# Antibody Fv variants against a DNA-binding protein

Target, a DNA-binding protein: MTYDQALEHFGTGRAIGDALGVTGSRVSQCRTTGGFSYPMQCVLEKESRGALVAKREDDPAQSLKKSAA

Starting Fv, with VH and VL each numbered sequentially: VH: EVQLVESGGGLVQPGGSLRLSCAASGFTFSSYYMHWVRQAPGKGLEWVSAISSKGDNTYYADSVKGRFTISRDNSKNTLYLQMNSLRAEDTAVYYCARRNIHPEEGPYALNVWGQGTLVTVSS VL: DIQMTQSPSSLSASVGDRVTITCQASQDIADFLNWYQQKPGKAPKLLIYDATSLQTGVPSRFSGSGSGTDFTFTISSLQPEDIATYYCQQEDSNPFTFGQGTKVEIK

Computed backbone of the complex, before any changes:
């Protein structure tokens, strides 16, 4: 799922963070980097009872090489 | 053209009821969260209520919980606010607003507003 | 519930002045903060979302900064058409809440 789909389902960044067990700042970082990791998406799929679907192509890291920080 | 038009405001006695409507046009109504925001005369904005795009989640300010009910009819592109047990402090202009959910327009923010409808609660 | 406190409640400035309005949240709201402009007799208009992002069509003299609990809204060079009341609004969690507003006037 995309960030927009998760926000539509959960309503707020706080609600997404509660579903994932992360802070609002972490949710904001996911929005800025283009979405959620595939494992995060799997958590959101479960928490939405399948209304949101985890897709590897929606993981911003799946199409990119890891860069040195 | 994206438009929101509120109606149903008027004068009502304390303890009375009123139903506001908001007619939406120019966008896919069923794809957006919808909100009610009110403004008492000479005062600031107060968020009242929100409803999810499918209508399966509703949210209320503490000041209106148990008295107001937000609803939507996606087949009629219409948002509603049923206001019961009205009090003098509910006197305000009531706006309906669309919350943006598209990436190109930004994240969820109230980016389209109606003109407002006046509700006056007075003996 | 998250309380939003704006400062000042009103200000008066000259055309061309830099205007700064602050907003403080009662708890950490990350960057889930919006700024609205409301002119007399009109509905509010979104200017800034996500604390710092400028809405399409909004002049570049408007800007926002901050995260967490402390946020700042700035008009770099006040224009006559900027006479309005400005509101911050958090969307971190329900219920959403607005600041009390800041009325901006021209001297």
């Amino acid at each position: 799922m995309t960030y927009d789909q998760a926000l539509e389902h959960f309503g707020t960044g706080r609600a997404i963070g509660d579903a994932l067990g992360v802070t609002g700042s972490r949710v904001s970082q996911c929005r800025t980097t283009g979405g959620f990791s595939y494992p995060m998406q799997c958590v959101l799929e479960k928490e939405s009872r399948g209304a949101l679907v985890a897709k590897r192509e929606d993981d911003p890291a799946q199409s990119l090489k890891k860069s040195a920080a | 053209e994206v438009q929101l038009v509120e109606s149903g405001g008027g004068l009502v006695q304390p303890g009375g009821s009123l139903r506001l409507s908001c007619a939406a046009s120019g966008f896919t109504f069923s794809s957006y969260y919808m909100h009610w925001v009110r403004q008492a005369p000479g005062k600031g904005l107060e968020w009242v209520s929100a409803i999810s795009s499918k209508g399966d989640n509703t949210y209320y300010a503490d000041s209106v919980k148990g008295r107001f009910t937000i609803s939507r009819d996606n087949s009629k592109n219409t948002l509603y606010l049923q206001m019961n047990s009205l009090r003098a402090e509910d006197t305000a202009v009531y706006y309906c607003a669309r919350r943006n959910i598209h990436p190109e327009e930004g994240p969820y923010a109230l980016n389209v507003w109606g003109q407002g409808t006046l509700v006056t609660v007075s003996s | 519930d998250i309380q939003m406190t704006q400062s000042p409640s009103s200000l008066s400035a000259s055309v061309g002045d830099r205007v700064t309005i602050t907003c403080q949240a009662s708890q950490d709201i990350a960057d889930f903060l919006n700024w609205y402009q409301q002119k007399p007799g009109k509905a509010p208009k979104l200017l800034i979302y996500d604390a710092t992002s400028l809405q399409t069509g909004v002049p570049s003299r408007f800007s926002g900064s901050g995260s967490g609990t402390d946020f700042t809204f700035t008009i770099s060079s006040l224009q006559p058409e900027d006479i309005a009341t400005y509101y911050c609004q958090q969307e971190d969690s329900n219920p959403f809440t607005f600041g009390q507003g800041t009325k901006v006037e021209i001297k």

All structures and binding effects described here came from computation, not experiment.

Variant 1. VH Y33W left predicted affinity essentially unchanged. The CDR-H1 tyrosine had hydrogen-bonded to the backbone of target E8 and rested against target E8 and G11. Tryptophan kept the backbone bond and the G11 contact, but no longer packed against E8, and VH S53 lost its hydrogen bond to that glutamate. The larger ring offered no evident advantage, and the starting design remained the parent sequence.

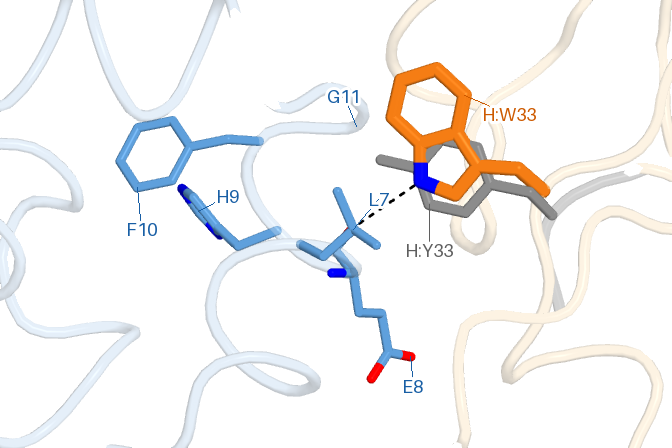
VH Y33W beside target L7 through G11, with the old side chain in gray, the new one in orange and target residues in blue. Each close-up shows one of several predicted models, with close polar atoms joined by dashes; the discussion ignores those that don't recur across predictions.

Variant 2. VH Y108G was predicted to impair binding severely. This CDR-H3 tyrosine had lain against L7 on a target helix, and with glycine the complex could not be modelled reliably. Removing the ring probably uncovered a hydrophobic patch and may also have made the loop more flexible. Y108 was retained.

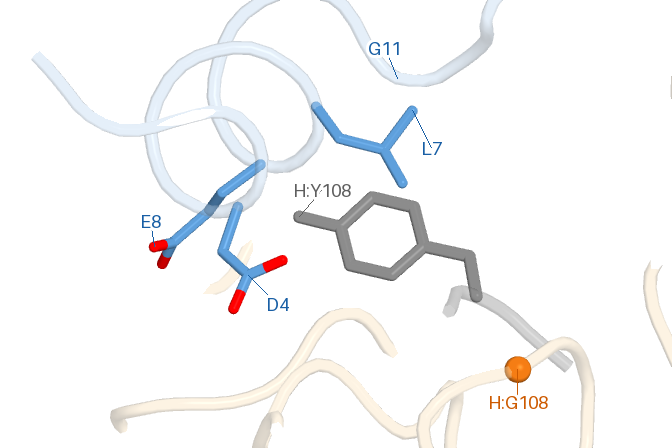
VH Y108G, superimposed on the parent pose, near target D4, L7, E8 and G11.

Variant 3. With VL D28L, predicted affinity held steady. This CDR-L1 residue hydrogen-bonded to target R14 through its backbone, which leucine did just as aspartate had. That probably explains why exchanging a charged side chain for a hydrophobic one mattered so little. The substitution was not adopted.

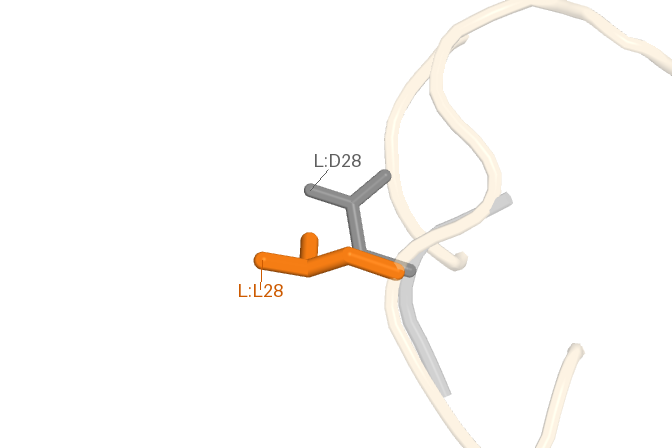
VL D28L, with no target residue near enough to be drawn.

Variant 4. Predicted affinity fell sharply with VL D92Q. In CDR-L3, the aspartate had formed a salt bridge with target R14 and packed against it, while its backbone hydrogen-bonded to target T12 and the R14 backbone. The variant gave no dependable binding pose, so its contacts could not be read. One plausible explanation is that glutamine gave up the charge pairing and supplied nothing in its place. The parent sequence kept D92.

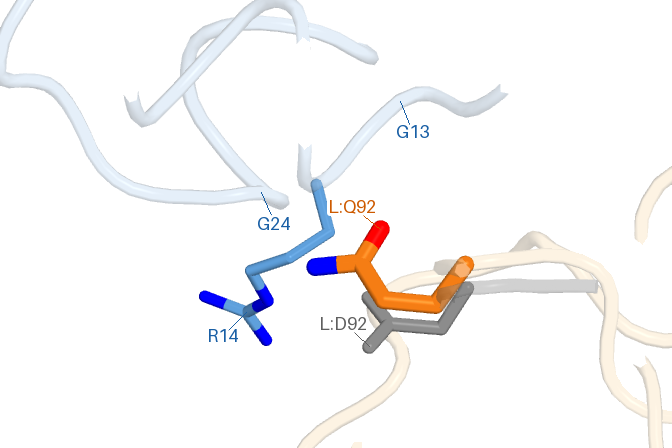
VL D92Q, overlaid on the parent pose, with target G13, R14 and G24.

Variant 5. VL N94F was predicted to boost binding greatly. Asparagine at this CDR-L3 position had only grazed target T12, whereas phenylalanine settled against both G11 and T12 in a target loop. Glycine leaves its backbone exposed and threonine offers a methyl group, so the ring probably found a surface it could cover closely. Elsewhere, VL F96 lost its contact with T12, and VH S53 gained a backbone hydrogen bond to target E8. This variant became the parent sequence.

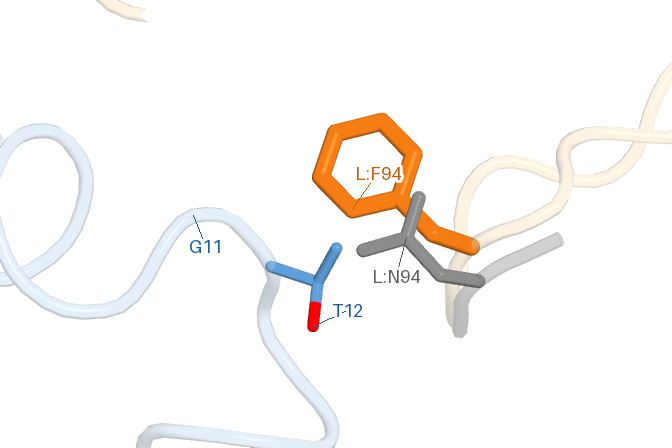
VL N94F next to target G11 and T12.

Variant 6. Predicted affinity rose clearly with VH P103K. The CDR-H3 proline had simply rested on target D4. Lysine hydrogen-bonded to D4 through its backbone, and its side chain reached the backbone of target R31 and T32. Unlike proline, lysine has a backbone NH to donate, and its long, positive side chain suits exposed carbonyls near the end of a helix; either feature may have helped. VH Y108 also gained contact with D4, while VH S53 lost its recently acquired backbone bond to target E8. K103 was carried forward alongside VL F94.

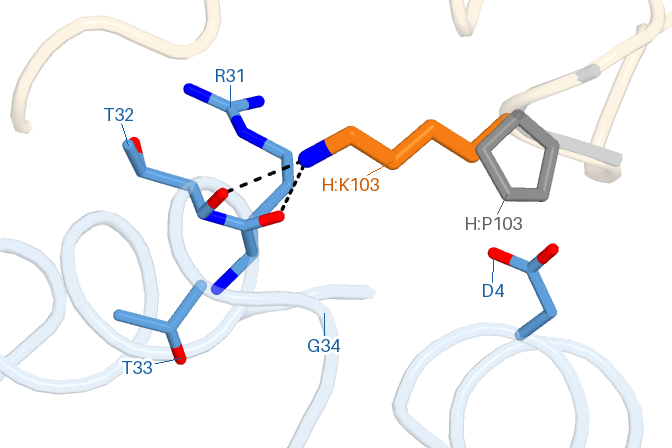
VH P103K with target D4 and R31 through G34.

Variant 7. VH R99L was predicted to diminish binding. The CDR-H3 arginine had donated a hydrogen bond to the backbone of target G11. Leucine, shorter and nonpolar, made no lasting contact with the target, and VL D50 also stopped packing against target R31. The site appeared to need a long hydrogen-bond donor, and R99 stayed.

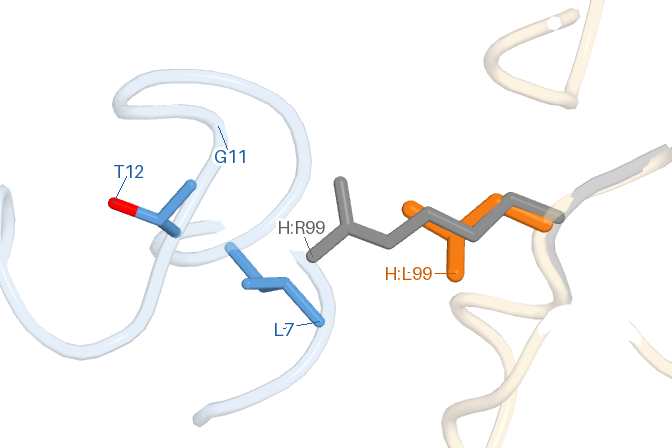
VH R99L near target L7, G11 and T12.

Variant 8. VL D92W was predicted to improve binding. Tryptophan gave up the aspartate's salt bridge to target R14 and its backbone bond to target T12, but preserved the backbone-to-backbone bond with R14 and spread across target G13, R14, G24 and V27. VL D28 lost its bond to R14, and VL F32 its contact with G24. The broad indole probably more than repaid these losses by covering a surface that the glycines left open. Taken with D92Q, this suggested that the charge was dispensable if extensive packing replaced it. W92 joined VL F94 and VH K103 in the parent sequence.

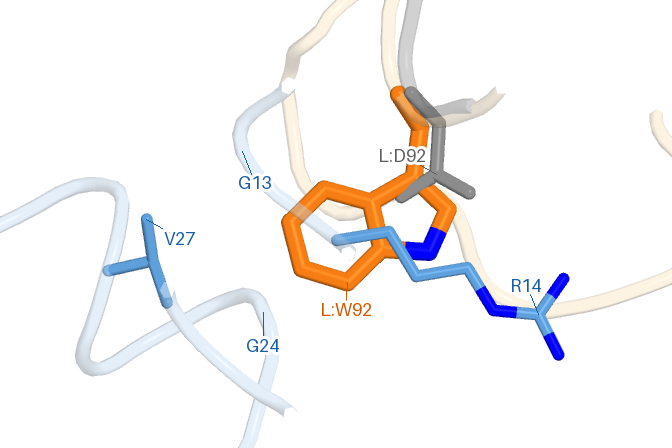
VL D92W among target G13, R14, G24 and V27.

Variant 9. VL F94Y made no appreciable difference to predicted affinity. Tyrosine still lay against target T12 but lost the phenylalanine's contact with target G11, while VL F96 regained contact with T12. Either aromatic ring seemed to serve here, with no evident benefit from the hydroxyl. F94 was kept.

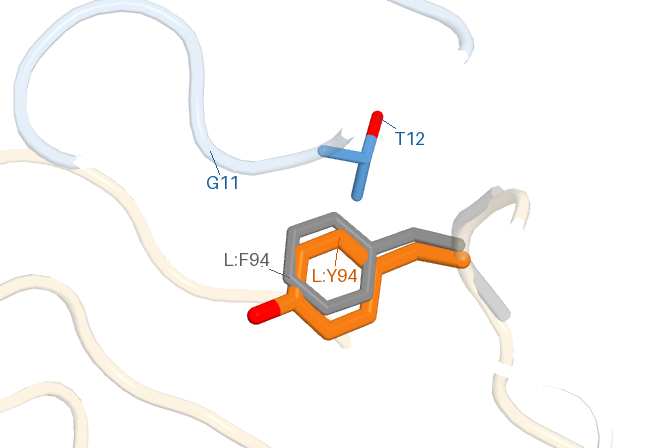
VL F94Y beside target G11 and T12.

Variant 10. Predicted affinity stayed about level with VL A30Y. The CDR-L1 alanine had touched target G24, and tyrosine extended that contact to S25 on the same helix. VH K103 picked up a contact with target G34, while VH Y108 lost its packing against target D4. There was room for a ring, but the added surface brought no net gain, so A30 remained.

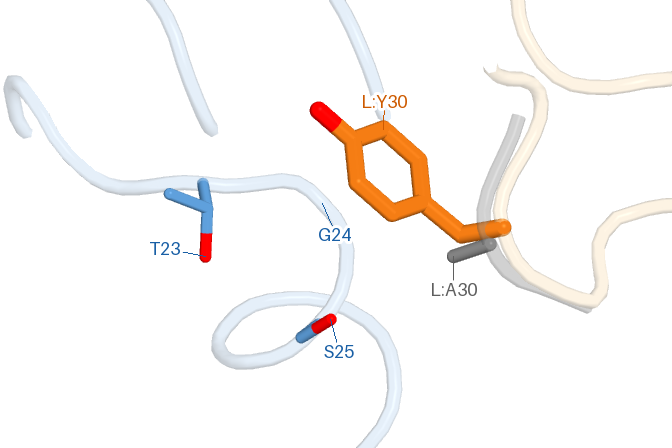
VL A30Y alongside target T23, G24 and S25.

Variant 11. VL S93T had a neutral effect on predicted binding. Serine and threonine both packed against target R14 from CDR-L3, and the extra methyl group found no new partner. The parent sequence was left as it was.

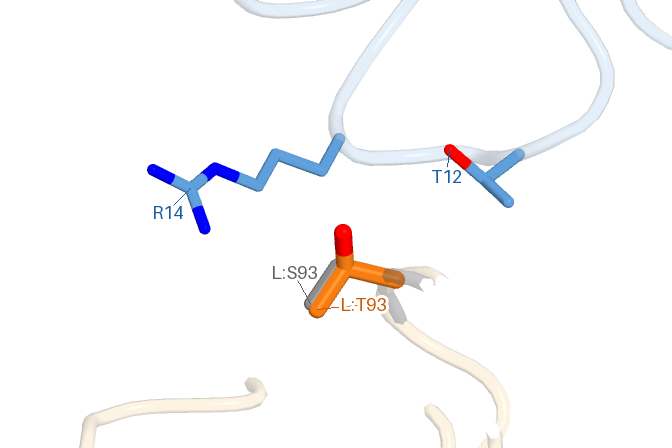
VL S93T with target T12 and R14.

Variant 12. VL D50E was predicted neither to improve nor to impair binding. Like the CDR-L2 aspartate, glutamate lay against target R31 and formed a salt bridge with it. The flexible arginine could presumably accommodate either length of acid. D50 was retained.

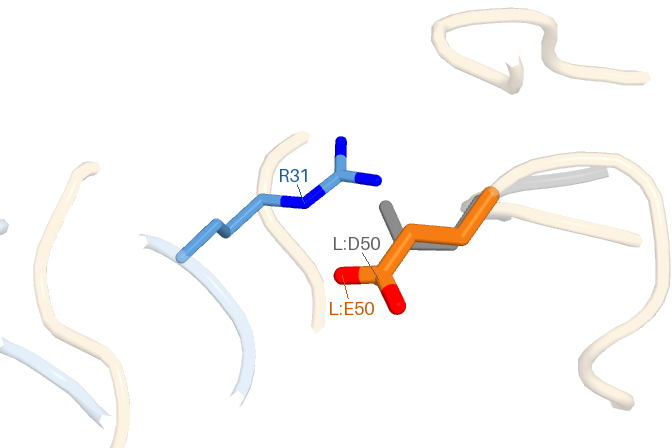
VL D50E and target R31.

Variant 13. For VH S53P, predicted affinity was much the same as the parent's. The CDR-H2 serine had hydrogen-bonded to target E8, whereas proline only packed against it. The bond may have been worth little in competition with water, or the new packing may have offset its loss. The substitution was not carried forward.

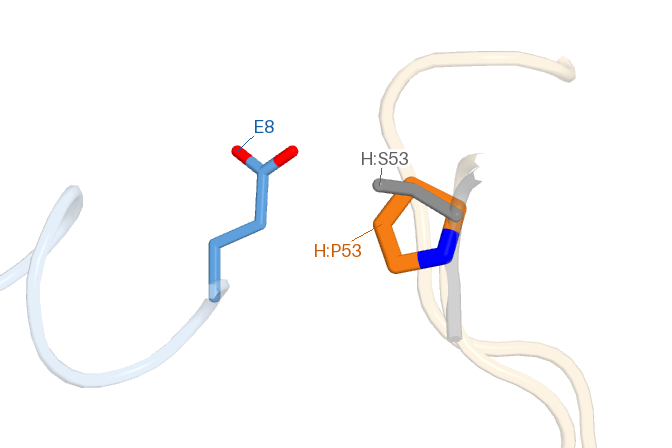
VH S53P next to target E8.

Variant 14. VL D50Y did not noticeably shift predicted affinity. Tyrosine lost the salt bridge to target R31 but still packed against that residue, and VH K103 gained contact with target G34. Aromatic rings can lie favorably against arginine, which may have compensated for the missing charge. Since aspartate, glutamate and tyrosine fared alike, this salt bridge did not appear essential. The parent sequence kept D50.

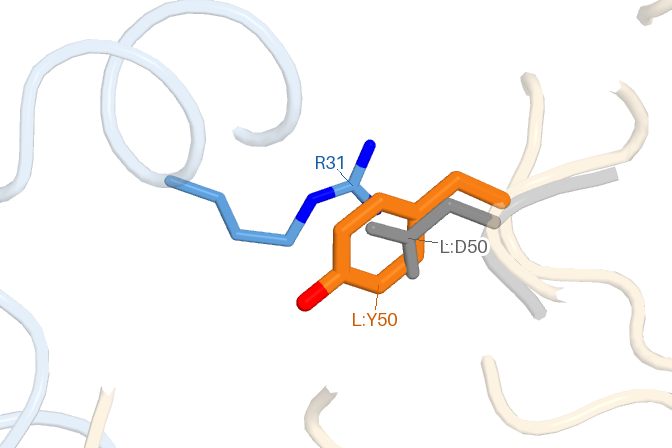
VL D50Y beside target R31.

Variant 15. Predicted affinity neither rose nor fell appreciably with VH I101M. In the parent sequence, this CDR-H3 isoleucine touched target L7 and E8. Methionine kept only the L7 contact, and VH K103 again reached target G34. Hydrophobic contact with the leucine was probably what counted, and either side chain could provide it. I101 stayed in place.

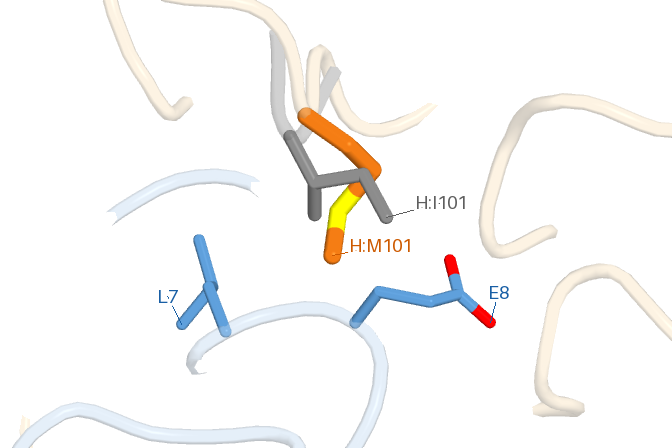
VH I101M near target L7 and E8.

Variant 16. Predicted affinity decreased with VL F32D. The CDR-L1 phenylalanine had covered target G13, V27, S28 and R31. Aspartate exchanged that packing for a salt bridge to R31, and VL D50 no longer packed against the arginine. R31 was already paired with VL D31 and D50 in the parent sequence, so another acid probably added too little to make up for the lost ring. F32 was retained.

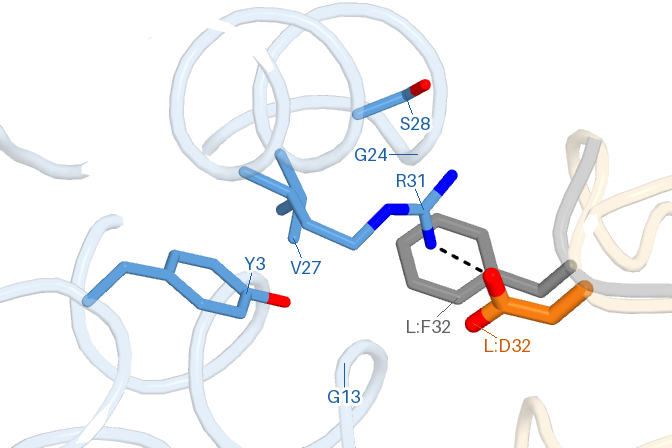
VL F32D with target Y3, G13, G24, V27, S28 and R31.

The best design was variant 8, which carried VH P103K and VL D92W/N94F. Its interface was modelled with confidence, and its predicted affinity was far higher than that of the starting Fv.

Final sequence: VH: EVQLVESGGGLVQPGGSLRLSCAASGFTFSSYYMHWVRQAPGKGLEWVSAISSKGDNTYYADSVKGRFTISRDNSKNTLYLQMNSLRAEDTAVYYCARRNIHKEEGPYALNVWGQGTLVTVSS VL: DIQMTQSPSSLSASVGDRVTITCQASQDIADFLNWYQQKPGKAPKLLIYDATSLQTGVPSRFSGSGSGTDFTFTISSLQPEDIATYYCQQEWSFPFTFGQGTKVEIK

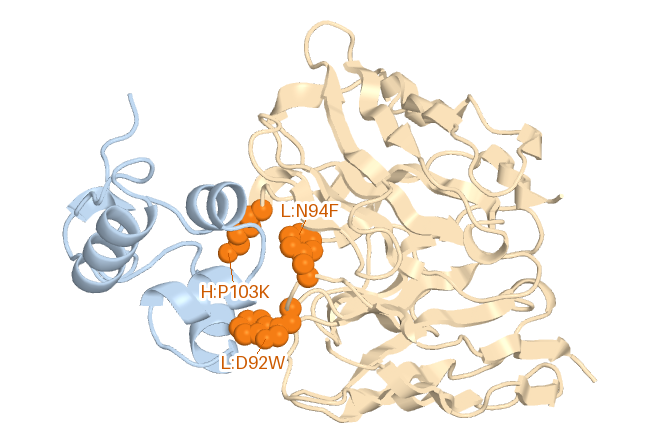
The final complex, with the target in pale blue, the Fv in pale orange and side chains that differ from the start as orange spheres.

Overall, the predictions favored aromatic side chains over the target's glycine-rich surface: phenylalanine or tyrosine at VL 94 by the G11–T12 loop, tryptophan at VL 92 across G13, R14, G24 and V27, and phenylalanine at VL 32 over G13, V27, S28 and R31. They also favored keeping VH Y108, which in the final model lay against target Y3, D4, L7 and R31 and hydrogen-bonded to D4. The preferred polar residues were long donors that reached the target backbone, namely VH R99 to G11 and VH K103 to R31 and T32.

VH 33, 53 and 101 and VL 28, 30, 50 and 93 tolerated the substitutions tried without predicted gain. The models argued against stripping the ring from VH 108, trading the ring at VL 32 for an acid, replacing the donor at VH 99 with a shorter hydrophobic residue, or neutralizing VL 92 without adding packing. Around the target's arginines, close aromatic contact was predicted to serve as well as a salt bridge or better.